User: The target is the DUF721 domain-containing protein from a Deltaproteobacteria bacterium.

Target sequence: MTKKRYNISSVKPAYSIISEVMGSSPWIKDGMTLGAILNNWELIAGDNHKSLKPVELKNGKLLIQVPDSVWLNDVQYYKEDLRTKINQFLGSEIVKELKFYIK

Starting minibinder: MSDFQRLAKLVRLLAEASGNNPKVVKAASDLVRFLEEAERTGGYSEKEFEKLMGDFIQIFSQNSSNVDYARIAKEARQ

Structure prediction before any mutation:
Amino acid sequence: MTKKRYNISSVKPAYSIISEVMGSSPWIKDGMTLGAILNNWELIAGDNHKSLKPVELKNGKLLIQVPDSVWLNDVQYYKEDLRTKINQFLGSEIVKELKFYIK
Amino acid sequence: MSDFQRLAKLVRLLAEASGNNPKVVKAASDLVRFLEEAERTGGYSEKEFEKLMGDFIQIFSQNSSNVDYARIAKEARQ
């Protein structure tokens, strides 16, 4: 069995320390977290990264833009796998819900 | 100390801990200027903040090693 991913959370301790020091400021944590997701989106989302666009994270809810209603229906089948991959990248259960909308 | 000031201090400490790596210093400087302007004006672009934070974290992580994060976090809280 080939390796299917690397543990990126172990190579980003700066994210963890900034999150710990600034954890009482939700807007800083949300903005930093979304920034980290965006910079690593191809790794997290794989082949879907070009069609799914994270746009906002607030209070554990990550808003993701999809291109059309076909994509909106399709994401329902794998959204929990995607949420798991995002949280594995982050190293903890930060994203509690994915919301999708058509641009 | 405001959250803007504490974050700016933390970012500077991390840049120093990178051995003042030029790429890290540049990313830190851009982020710190953003934070100082945001505090002064009381407003900021969320998308620009997300970009600057994500870029700093990535550039720092790619260009730093053997960083004493616990000491830096303690100094940043002072």

All structures and outcomes here are computed, and none has been confirmed by experiment.

What does L7I do to binding?

Expert: It sharply weakens predicted binding. In the parent, L7 on helix 1 rests against target M22 and I28, but the mutant cannot be placed reliably. Isoleucine branches next to the backbone, which may fit this spot poorly.

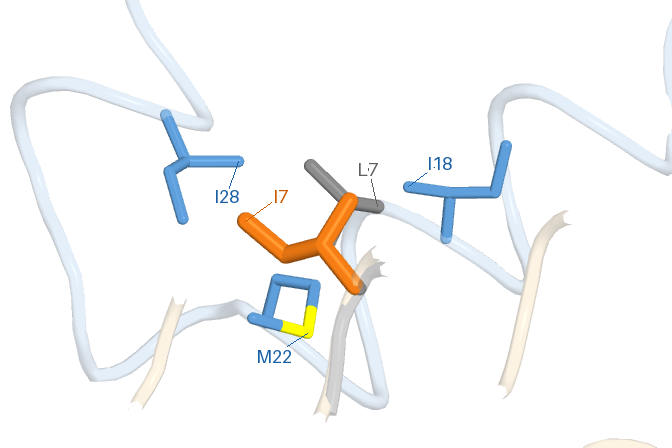
L7I overlaid on the parent's pose near target I18, M22 and I28, with the old side chain gray, the new one orange and target residues blue. Here and below, any dashes link polar atoms that lie close in one sampled model; only those that persist from model to model count as bonds in the text.

User: Would E46W give me a better binder?

Expert: No, a far worse one is predicted. E46 on helix 3 forms a salt bridge with target K58, while the mutant has no dependable pose. The bulky ring may be hard to accommodate.

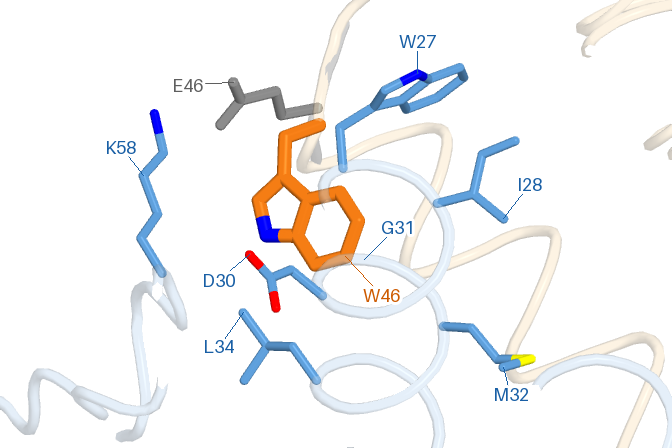
E46W superimposed on the parent's pose near target W27, D30, G31 and K58.

User: Does Y44L gain or lose affinity?

Expert: It loses predicted affinity. Both side chains at this binder loop position touch target W27, so the contacts don't explain the drop.

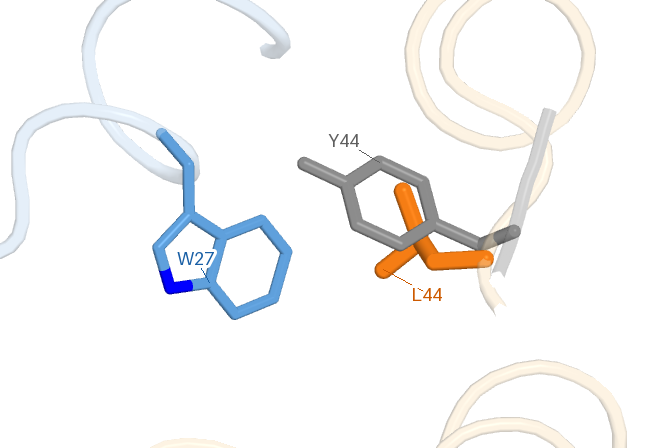
Y44L beside target W27.

User: Do L14I and E46K together make the binder stick better?

Expert: Yes, modelled binding improves, and this mutant becomes the parent. On helix 1, I14 keeps leucine's contact with target I18 and adds I17. K46 gives up the salt bridge and finds no steady partner. Binder I57 also shifts from target I18 toward A14 and A36. Neither mutation can be credited from this pair alone.

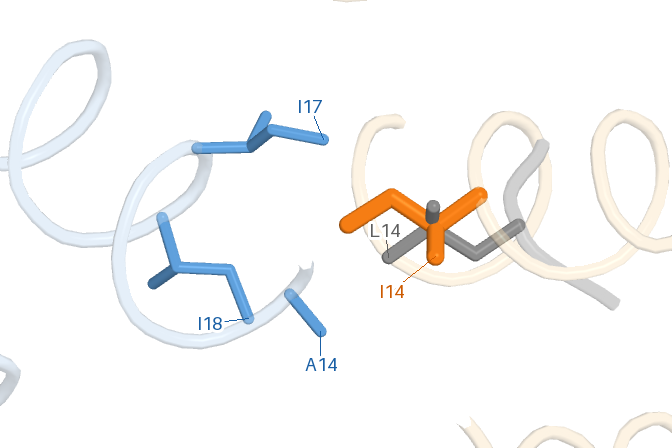
L14I with target A14, I17 and I18.

User: If we introduce Q58Y, should we expect an improvement?

Expert: No, expect a decline. Q58 on helix 3 hydrogen-bonds to target N40, whereas tyrosine lies against N39, and binder I57 loses target A14 and A36. A flexible amide probably suits these asparagines better.

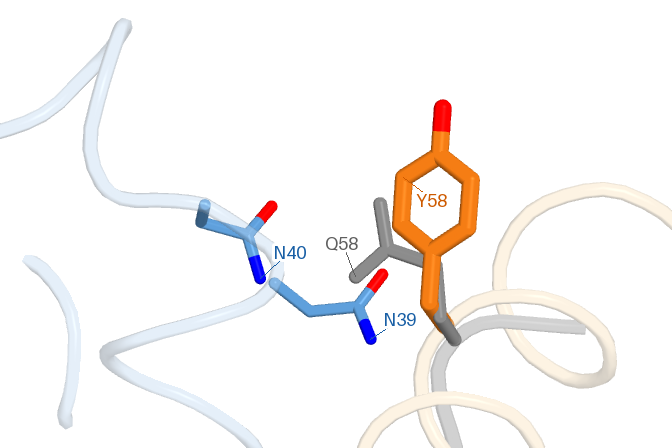
Q58Y with target N39 and N40.

User: How does binding shift, if at all, with Y44K?

Expert: It shifts upward in the prediction, so Y44K is carried forward. Lysine still leans on target W27, binder K46 now joins it, and binder F4 reaches target I28, though a few other contacts go. A positive charge near the tryptophan ring may offer an attraction that leucine cannot.

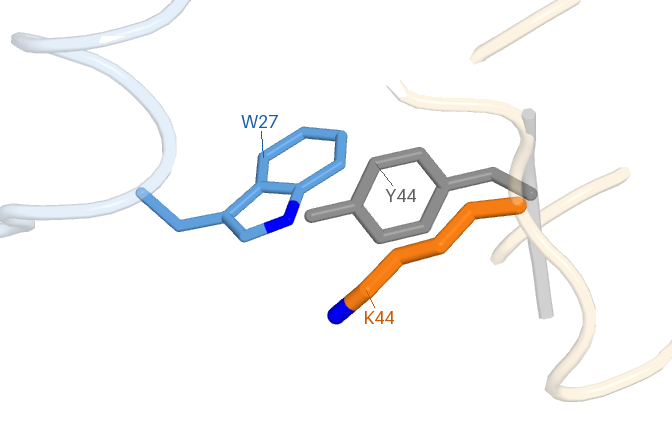
Y44K beside target W27.

User: What is the effect of L7V?

Expert: Predicted binding weakens. Valine still meets target M22 and I28, but binder D3 and R6 lose their hydrogen bonds to target S25 and the V21 backbone. Valine branches early, like isoleucine, which suggests that leucine's shape matters here.

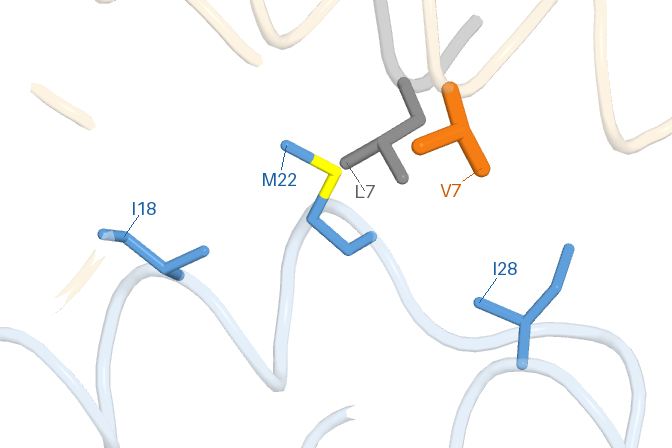
L7V with target I18, M22 and I28.

User: Would D3I make a better binder than the parent?

Expert: No, it is predicted to be worse. D3, at the start of helix 1, touches and hydrogen-bonds to target S25. Isoleucine loses the bond while adding contacts with target M22 and I28, and binder F56 leaves target I18. This position may prefer aspartate's charge to extra hydrophobic bulk.

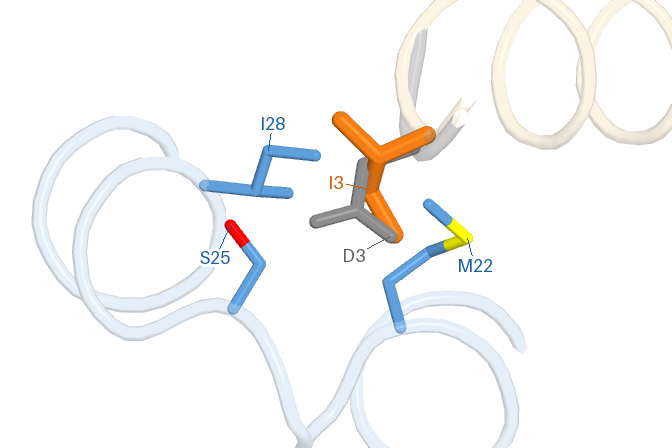
D3I with target M22, S25 and I28.

User: Does the reversion I14L gain or lose affinity?

Expert: It gains computed affinity and becomes the parent. Either residue contacts target I18. Binder R6 and R77 now settle against target V21, although the D3 and R6 hydrogen bonds disappear. This suggests that E46K drove the earlier paired gain, though position 44 has changed since.

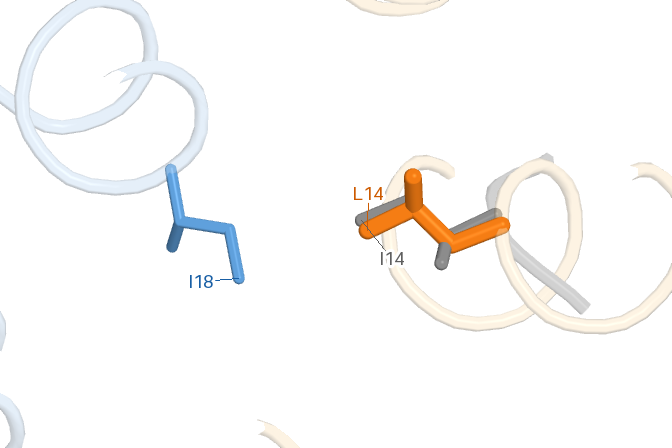
I14L beside target I18.

User: Does combining D3T and F49W help the binder stick?

Expert: No, predicted binding is much worse. In the parent, D3 touches target S25, and F49 on helix 3 sits against target W27, I28 and G31. The mutant has no trustworthy pose. Tryptophan could crowd that patch, but D3T may also contribute.

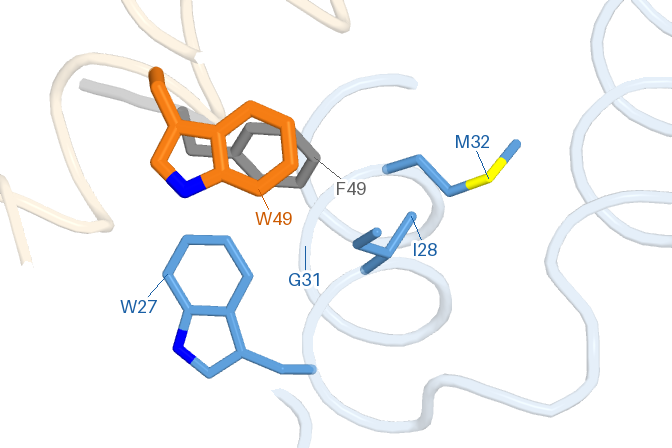
F49W overlaid on the parent's pose near target W27, I28, G31 and M32.

User: Should we expect an improvement from K44F with A76E?

Expert: No, expect a steep decline. F44 stays against target W27, and E76 on helix 4 presses on target V21, which alanine only grazed. Binder F4 loses target I28. Removing the lysine's charge or placing an acid by a hydrophobic residue could each be costly.

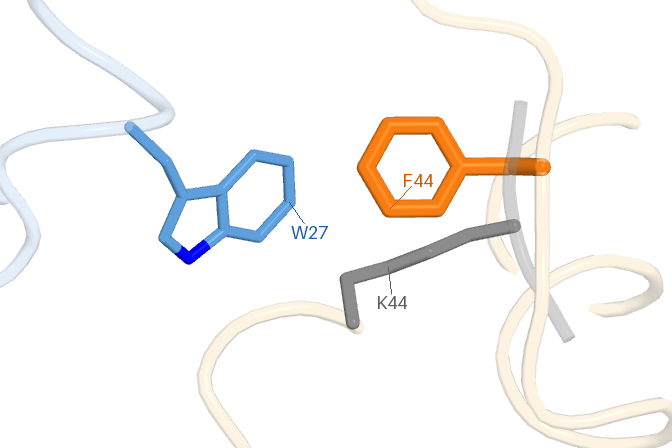
K44F beside target W27.

User: Which way does binding move with K46I and S61I?

Expert: It moves far downward in the prediction, with no reliable pose. The parent's K46 lies on target W27, while S61 on helix 3 hydrogen-bonds to the target's S10 backbone and touches V11. Isoleucine's side chain cannot make that bond, but either mutation could be responsible.

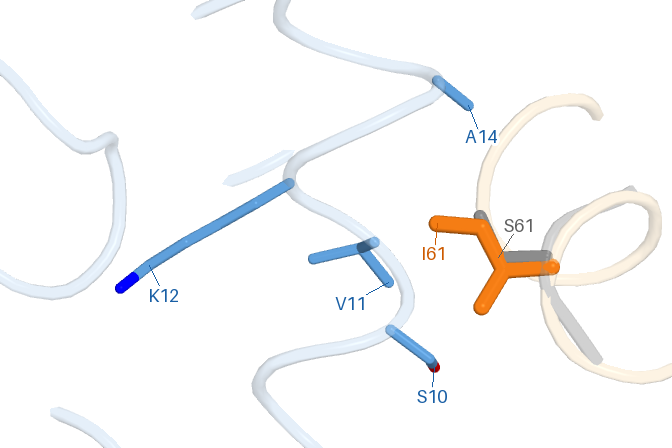
S61I superimposed on the parent's pose near target S10, V11, K12 and A14.

User: What do K46F and I57E do to binding?

Expert: They greatly weaken modelled binding, leaving the pose uncertain. In the parent, K46 contacts target W27, and I57 on helix 3 nestles against target Y15 and M32. Burying a glutamate there would probably be costly, though the effect of K46F can't be separated out.

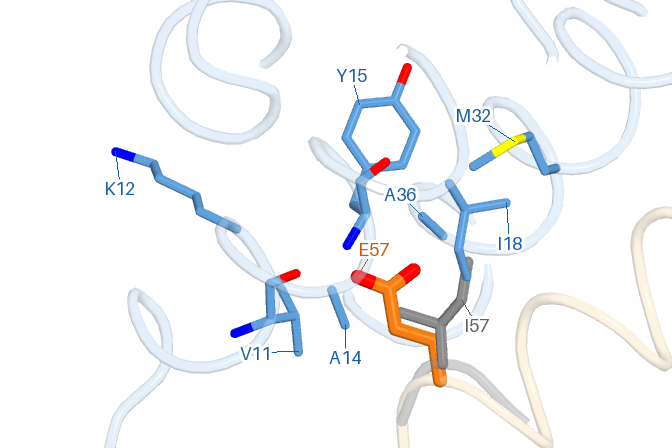
I57E overlaid on the parent's pose near target A14, Y15, I18 and M32.

User: Would R77Y give me a better binder?

Expert: No, an equivalent one is predicted, so the parent stays. R77 on helix 4 forms a salt bridge with target E20 and touches V21. Tyrosine keeps the V21 contact and hydrogen-bonds to the E20 backbone, apparently an even trade.

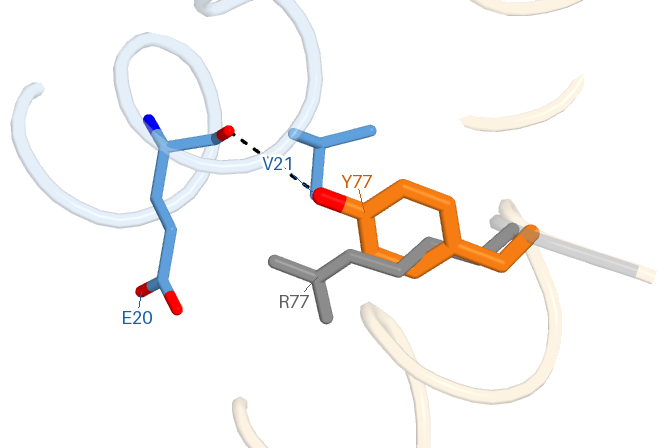
R77Y with target E20 and V21.

User: Does K74R gain or lose affinity?

Expert: Neither; predicted affinity is about the same. This helix 4 position has no lasting target contact with either residue, and its charge is unchanged.

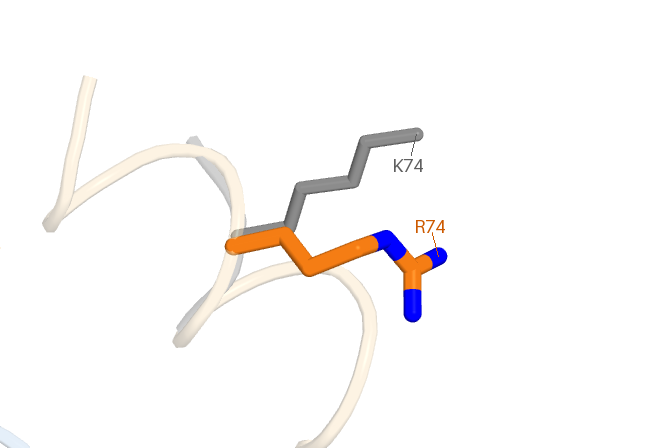
K74R, with no target residue close enough to show.

User: Does K46R make the binder stick better?

Expert: No, modelled binding stays roughly where it was, and lysine remains. Arginine keeps the contact with target W27 and adds a hydrogen bond to its backbone. Either long, positive side chain seems to serve.

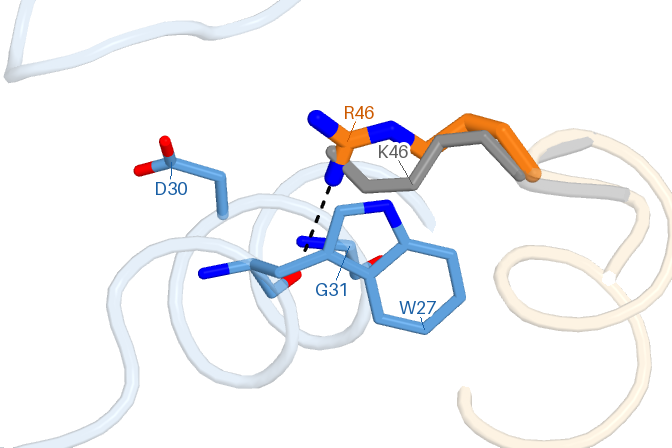
K46R with target W27, D30 and G31.

User: If we introduce S64A and I72V, should the binder improve?

Expert: No, expect no meaningful change. Binder positions 64, in a loop, and 72, on helix 4, make no steady target contact before or after. Binder D3 regains its hydrogen bond to target S25 without evident benefit.

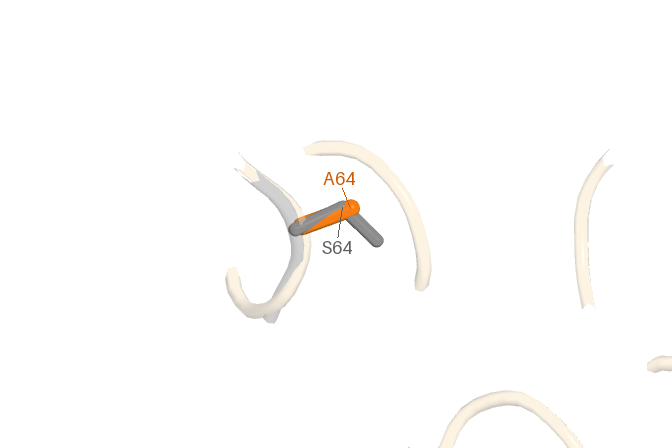
S64A, with no target residue near enough to draw.

User: How does binding shift with D3N and F49Y?

Expert: It shifts far downward in the prediction. N3 keeps target S25 and adds M22. Y49 retains target W27, I28 and G31 and adds a hydrogen bond to the I28 backbone. These contacts don't explain the loss, and neither mutation is tested alone.

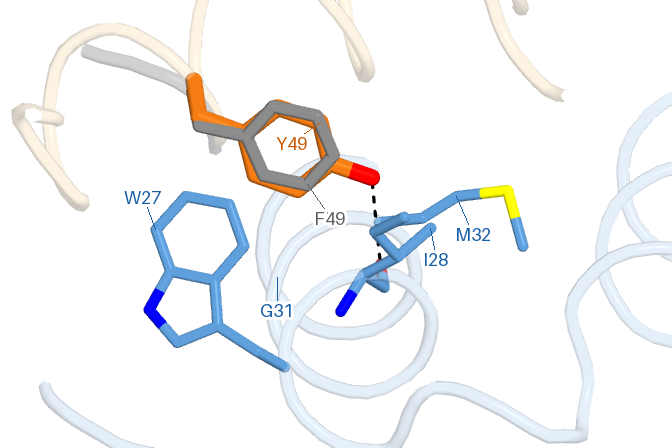
F49Y with target W27, I28, G31 and M32.

User: Which design is best overall, and what does this target want?

Expert: The best carries Y44K and E46K, with leucine restored at 14. It is predicted to bind far better than the start, and its modelled interface is confident.

Final sequence: MSDFQRLAKLVRLLAEASGNNPKVVKAASDLVRFLEEAERTGGKSKKEFEKLMGDFIQIFSQNSSNVDYARIAKEARQ

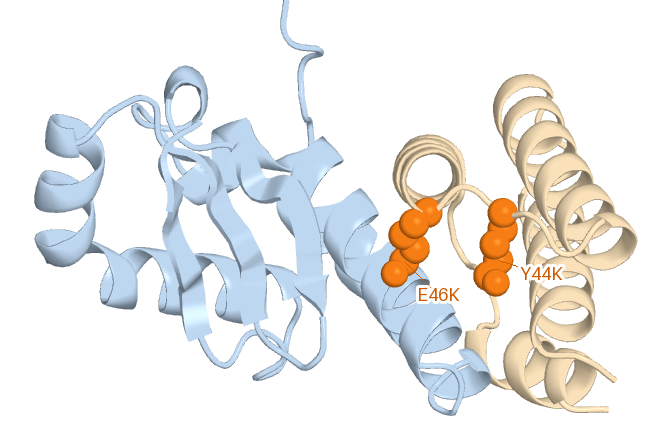
The final complex, with the target pale blue, the binder pale orange and the side chains that differ from the start as orange spheres.

The predictions favor a hydrophobic core. Binder F4, L7, L10 and L14 cover target I18, V21, M22, W27 and I28. Binder F49, M53 and I57 extend that cover to target Y15, G31 and M32, while binder F60, Y69 and A73 lie along target P13, A14 and I17. Leucine is preferred over isoleucine at 7 and 14, and over valine at 7.

Around that core, the predictions favor long, positive side chains by target W27: lysine at binder 44, and lysine or arginine at 46. They also favor keeping binder D3 by target S25 and binder Q58 by target N40. Arginine and tyrosine serve equally at 77, and the conservative changes at 64, 72 and 74 matter little.

They disfavor leucine at 44, tryptophan at 46, isoleucine at 3 and tyrosine at 58. Larger rings at 49, an acid at 57 or 76, and isoleucine at 61 also look risky, though each appears only alongside another mutation.